# Tuning an antibody against UPF0235 protein SYO3AOP1_0257

Target, UPF0235 protein SYO3AOP1_0257: MRIKVKVKPGTSKNEVKKIDENLYEVRTTTIPEKGKANEKVVELLSDFFDVPKSKIKIVKGQTSREKEVEVGE

Starting antibody Fv, with heavy and light chains each numbered sequentially: VH: QVQLVQSGAEVKKPGASVKVSCKAFGYTYNYFVSHWVRQAPGQGLEWVGWINLLIGLTNYAQKFQGRVTMTRDTSISTAYMELSRLRSDDTAVYYCARQDISTKAMSIWGQGTMVTVSS VL: DIQMTQSPSSVSASVGDRVTIACRASESISNNLNWYQQRPGKAPQLLIYAASNLHSGVPSRFSGSGSGTDFTLTINSLQPEDFATYYCQQRTYDGVTFGGGTKLEIK

Every structure and outcome here is a computed prediction, with no experimental confirmation.

## Step 1

Up, down or flat: how does heavy V33Y+I101K with light Y93F affect binding?

Prediction: Up, and this becomes the working design.

Heavy V33 only rests against target D50, whereas tyrosine also hydrogen bonds to its backbone. Heavy K101 trades isoleucine's packing against target F48 for a salt bridge and backbone hydrogen bond with target D47, plus contact with D50. Light F93 gives up tyrosine's hydrogen bonds to target S46 and V51 and lies against V51, P52, K55 and G72.

The antibody shifts, and light D94 pairs with target K55. Better charge matching may help, but no single edit can take the credit.

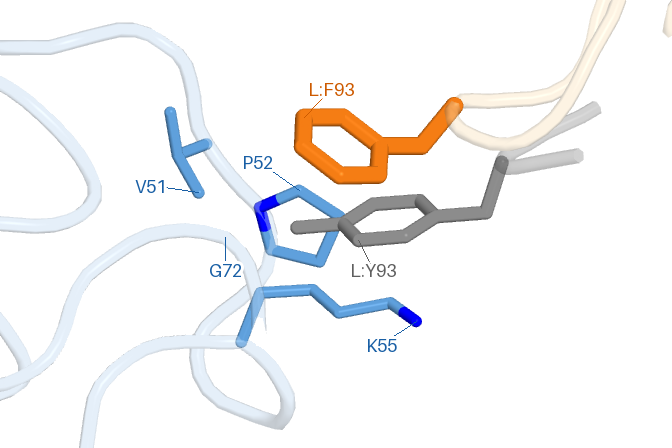
Light Y93F by target V51, P52, K55 and G72, with the old binder overlaid on the new pose (old side chain gray, new orange, target residues blue). Only one of the repeated predictions is pictured each time, with dashes for its possible hydrogen bonds; the text follows the consensus of the predictions, so the two can differ.

## Step 2

Is heavy N52I with light F93N+D94S an improvement over the working design?

Prediction: No, it is a large setback.

The variant cannot be placed reliably on the target, so only the old contacts offer clues. Isoleucine cannot make heavy N52's side-chain hydrogen bond to the target F49 backbone. The light edits remove an aromatic ring and the charge that pairs with target K55. Any of these losses could matter.

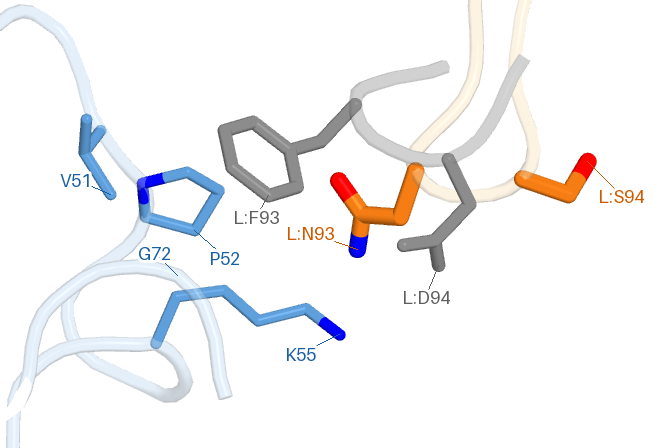
Light F93N+D94S overlaid on the earlier pose, beside target V51, P52, K55 and G72.

## Step 3

If the working design acquires heavy Y33H+I55L and light F93E, which way does binding move?

Prediction: Downward, most likely.

Heavy H33 still meets target D50 but loses the backbone hydrogen bond. Heavy L55 keeps target M1 and F49 and lets go of V71. Light E93 holds only target P52, plausibly because a carboxylate suits this largely nonpolar patch poorly. The salt bridges to target D47 and K55 also disappear.

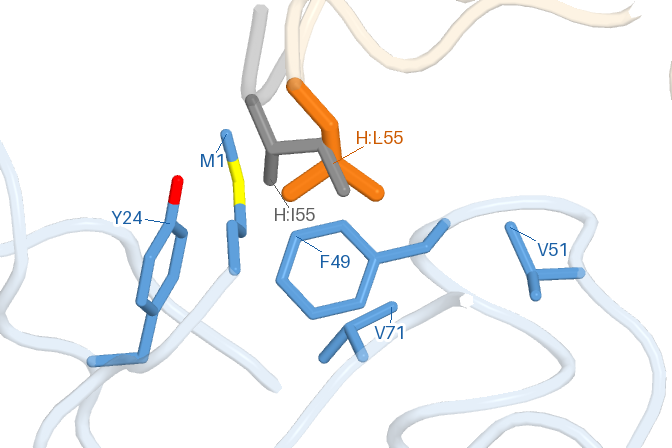
Heavy I55L among target M1, Y24, F49, V51 and V71.

## Step 4

Does binding go up, go down or stay flat with heavy F32L+I55V+K101R?

Prediction: Flat, so the edits are not kept.

Heavy L32 only grazes target F48, F49 and D50, as phenylalanine does. The shorter heavy V55 loses target V71. Heavy R101 gives up the salt bridge to target D47 but hydrogen bonds to the backbones of D47 and F48. These changes may be minor, or they may cancel.

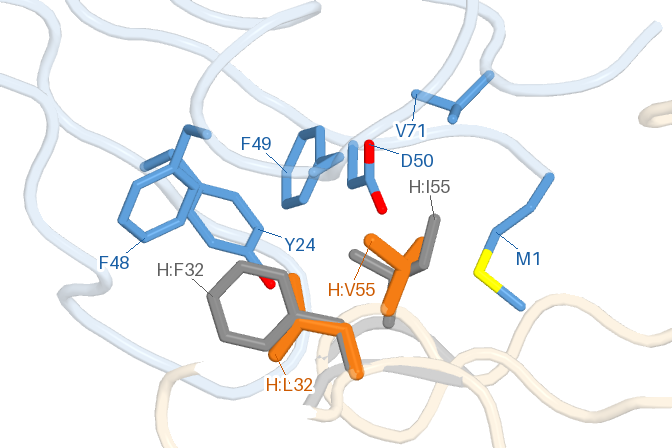
Heavy F32L+I55V with target M1, Y24, F48, F49, D50 and V71.

## Step 5

Does heavy Y29S+T58I with light T92S improve on the working design?

Prediction: Yes, and all three edits carry forward.

None of these loop positions touches the target consistently, before or after, so the contacts do not explain the gain.

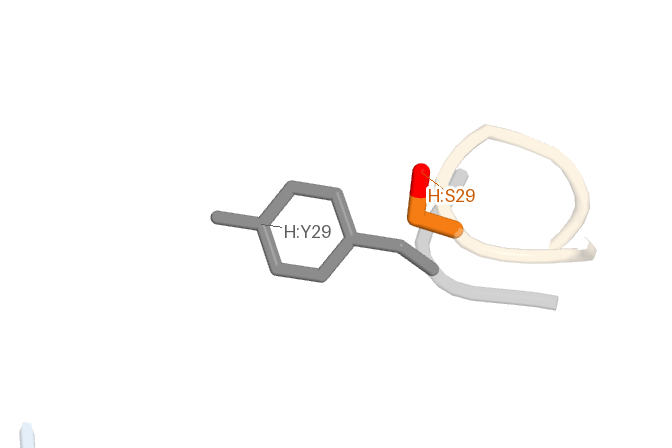
Heavy Y29S, with no target residue near enough to draw.

## Step 6

Suppose the working design takes on heavy Y33E+G56S and light D94H. Where does binding go?

Prediction: Sharply downward, most likely.

Heavy E33 loses tyrosine's hydrogen bond and sets a negative charge beside target D50, which probably repels it. Light H94 abandons the salt bridge to target K55, and heavy S56 loses glycine's faint contact with target M1. The antibody also shifts.

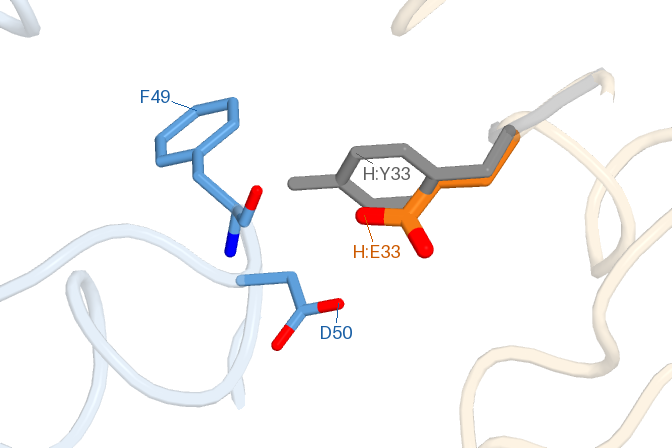
Heavy Y33E by target F49 and D50, with the old binder overlaid on the new pose.

## Step 7

Up, down or flat: what does heavy Y33K+Q99N with light D94Y do to binding?

Prediction: Down, by a wide margin.

Heavy K33 keeps the backbone hydrogen bond to target D50 and even adds a salt bridge, while heavy N99 skims D50 as glutamine does. Light Y94, however, exchanges the salt bridge with target K55 for contact with P52. Losing that pair or the ring at heavy 33 may outweigh the new attraction.

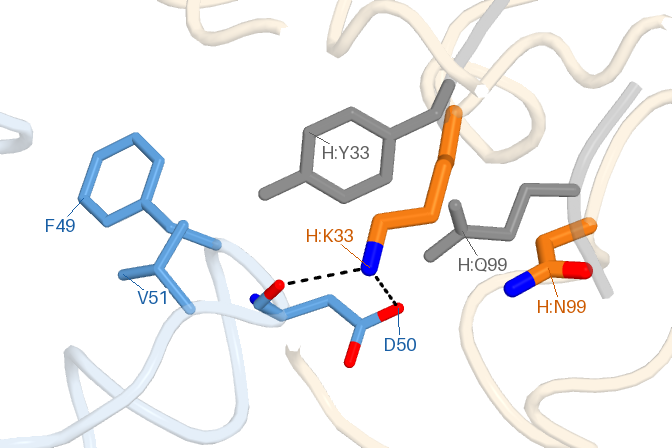
Heavy Y33K+Q99N near target F49, D50 and V51.

## Step 8

Is heavy S107A an improvement?

Prediction: No, it is on par, and serine stays.

Neither side chain makes lasting contact with the target, so the hydroxyl at this CDR-H3 position appears dispensable.

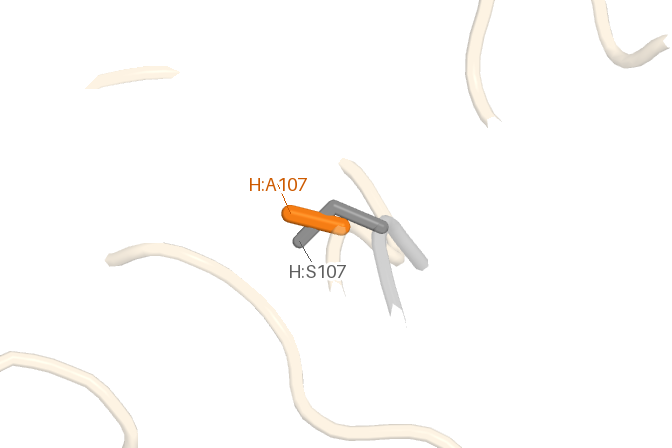
Heavy S107A, with no target residue within drawing range.

## Step 9

If heavy F32P enters the working design, which direction does binding take?

Prediction: Upward, most likely, and proline is kept.

Both residues rest against target D50. Elsewhere, heavy L54 loses target F48, heavy L57 loses target M1, heavy K101 loses its salt bridge to target D47, and heavy R72 approaches the similarly charged target K18. None of this explains a gain. Proline restricts the backbone, so it may steady CDR-H1 and the neighbouring heavy Y33.

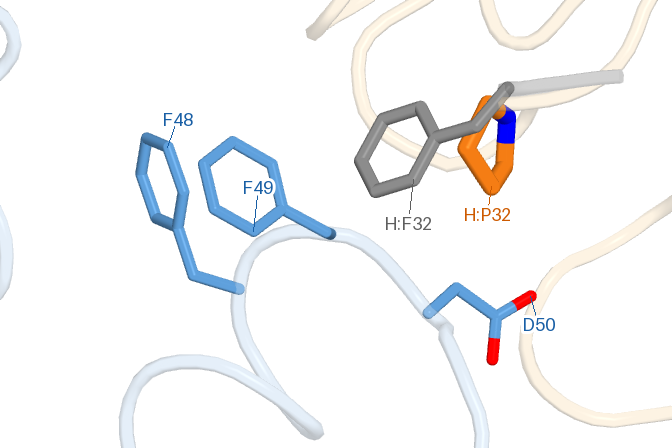
Heavy F32P beside target F48, F49 and D50.

## Step 10

Does heavy P32F+Y33V with light F93Y beat the working design?

Prediction: No, it falls far behind.

All three edits restore starting residues, and the pose moves. Heavy F32 lies against target F48 and F49, but heavy V33 hardly reaches target D50 and loses the hydrogen bond. Light Y93 gains target D50 while leaving K55 and G72, perhaps because its hydroxyl needs different surroundings.

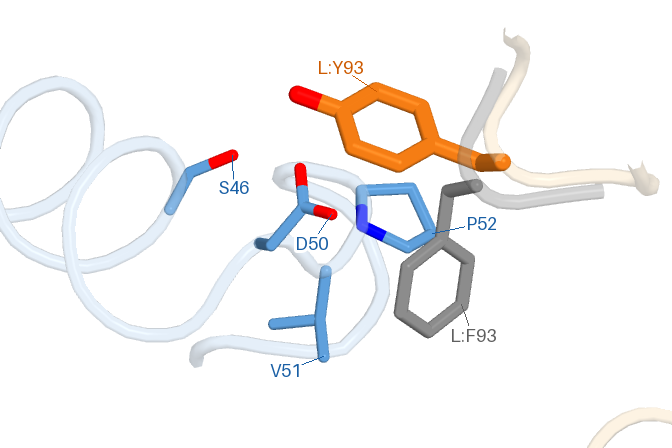
Light F93Y by target S46, D50, V51 and P52, with the old binder overlaid on the new pose.

## Step 11

Up, down or flat: how does binding respond to heavy Y33F?

Prediction: Down, steeply.

This edit removes only a hydroxyl. The ring still sits against target D50, but the hydrogen bond to its backbone is gone. With no accompanying edit, this is good evidence that the bond matters and that ring packing alone is insufficient.

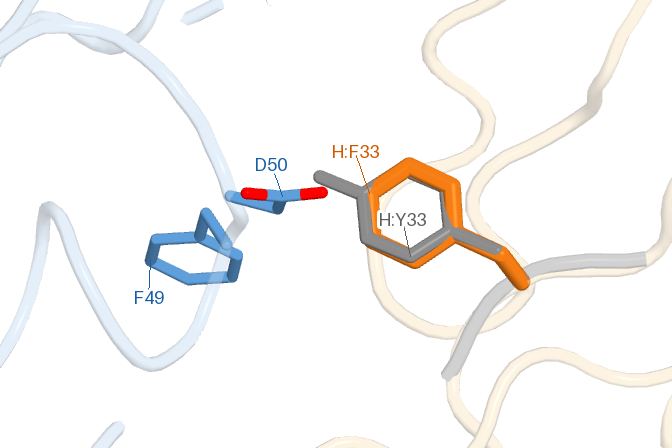
Heavy Y33F by target F49 and D50, with the old binder overlaid on the new pose.

## Step 12

Which way would binding move with heavy I55G+L57F and light F93L?

Prediction: Far downward, most likely.

No dependable arrangement of the complex emerges. Glycine removes the heavy I55 side chain that covers target M1, F49 and V71. Heavy F57 adds bulk where leucine meets target G72, and light L93 lacks the ring that lies by target V51 and P52. A poorer hydrophobic fit is a plausible cause.

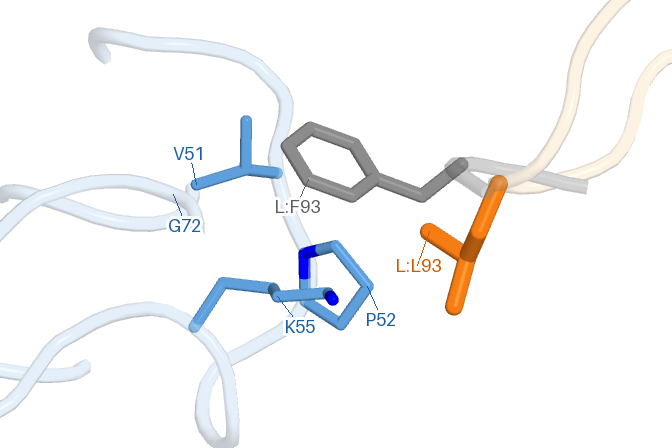
Light F93L with target V51, P52, K55 and G72.

## Step 13

Is heavy Y33W+G56R with light F93H an advance on the working design?

Prediction: No, it is much worse.

Heavy W33 preserves both the packing and the backbone hydrogen bond at target D50. Heavy R56 loses glycine's glancing contact with target M1. The more polar light H93 merely brushes target P52, and light D94 parts from target K55. The light chain losses may explain the drop, though tryptophan's bulk could contribute.

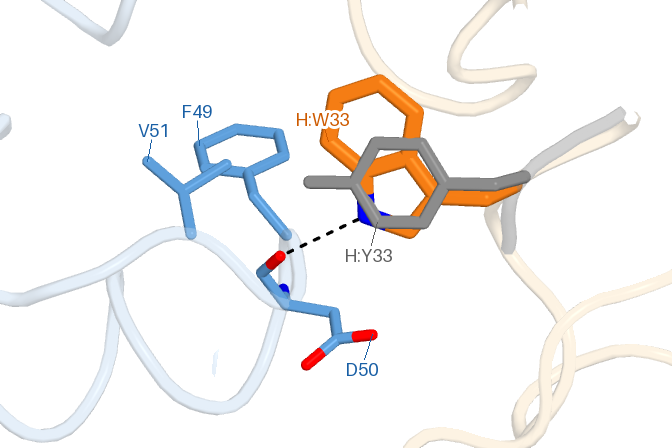
Heavy Y33W near target F49, D50 and V51.

## Step 14

Does heavy P32A+Y33L+L57I send binding up, send it down or leave it flat?

Prediction: Down, substantially.

Heavy A32 and L33 both loosen their contact with target D50, and leucine cannot supply tyrosine's hydrogen bond. Heavy I57 only skims target M1, V51, V71 and G72, whereas leucine sits against G72. Given step 11, the missing bond is a likely contributor.

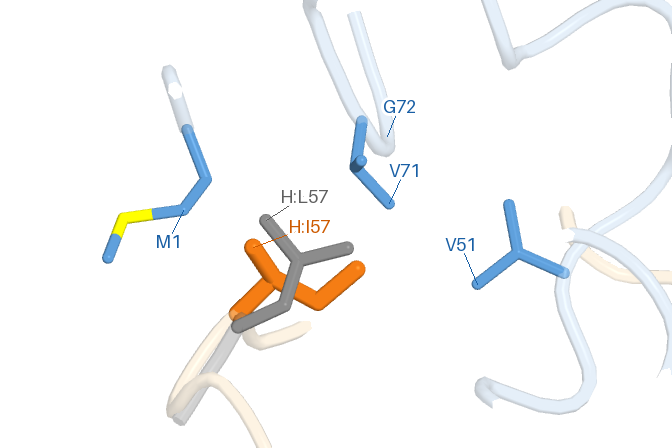
Heavy L57I among target M1, V51, V71 and G72.

## Step 15

If the working design acquires heavy Y33H+Q99N and light F93I, where does binding head?

Prediction: Strongly downward, most likely.

The variant's placement is too uncertain to read new contacts. Histidine at heavy 33 may miss the target D50 backbone, as in step 3, and light I93 lacks phenylalanine's flat face for target V51 and P52. Heavy N99 shortens a side chain that scarcely reaches target D50.

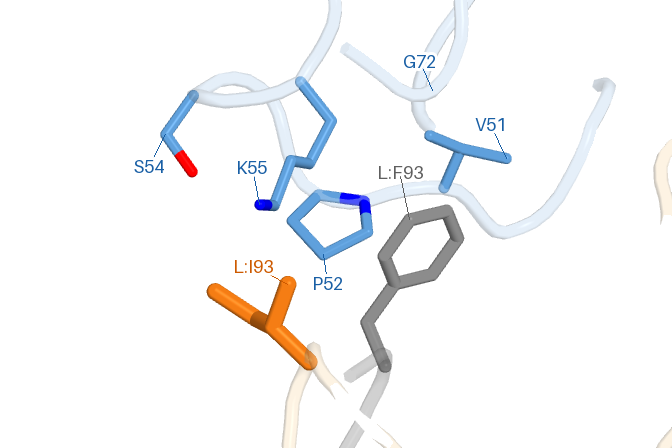
Light F93I overlaid on the earlier pose, beside target V51, P52, S54, K55 and G72.

## What this target wants

The best design comes from step 9 and carries heavy Y29S+F32P+V33Y+T58I+I101K and light T92S+Y93F. It is predicted to bind far better than the start, with a confidently modelled interface.

Final design: VH: QVQLVQSGAEVKKPGASVKVSCKAFGYTSNYPYSHWVRQAPGQGLEWVGWINLLIGLINYAQKFQGRVTMTRDTSISTAYMELSRLRSDDTAVYYCARQDKSTKAMSIWGQGTMVTVSS VL: DIQMTQSPSSVSASVGDRVTIACRASESISNNLNWYQQRPGKAPQLLIYAASNLHSGVPSRFSGSGSGTDFTLTINSLQPEDFATYYCQQRSFDGVTFGGGTKLEIK

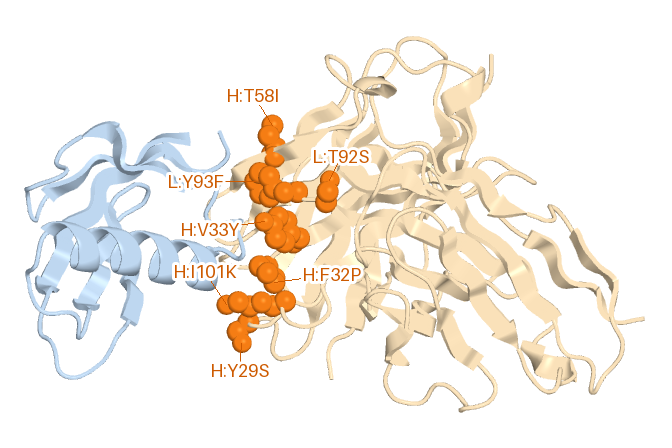
The final complex, with the target pale blue, the binder pale orange and side chains that differ from the start as orange spheres.

The predictions favor an interface centred on target D50. Tyrosine at heavy 33 bonds to its backbone and proline at heavy 32 rests against it, and each choice is supported by a single edit. Lysines appear to suit this acidic stretch: heavy K104 pairs with target D50, and heavy K101 bonds to the target D47 backbone. Heavy N52 adds a polar link to the target F49 backbone.

Around this centre, the favored design sets nonpolar side chains against the target: heavy L54 on F49, heavy I55 on M1, F49 and V71, heavy L57 on G72, and light F93 on V51, P52, K55 and G72. Light D94 supplies a negative partner for target K55. These preferences are less certain, since they rest on modelled contacts and combined edits.

Above all, the predictions argue against removing the hydroxyl of heavy Y33. More tentatively, they disfavor an acid beside target D50, glycine at heavy 55, polar or aliphatic replacements for light F93, and breaking the salt bridge between light D94 and target K55.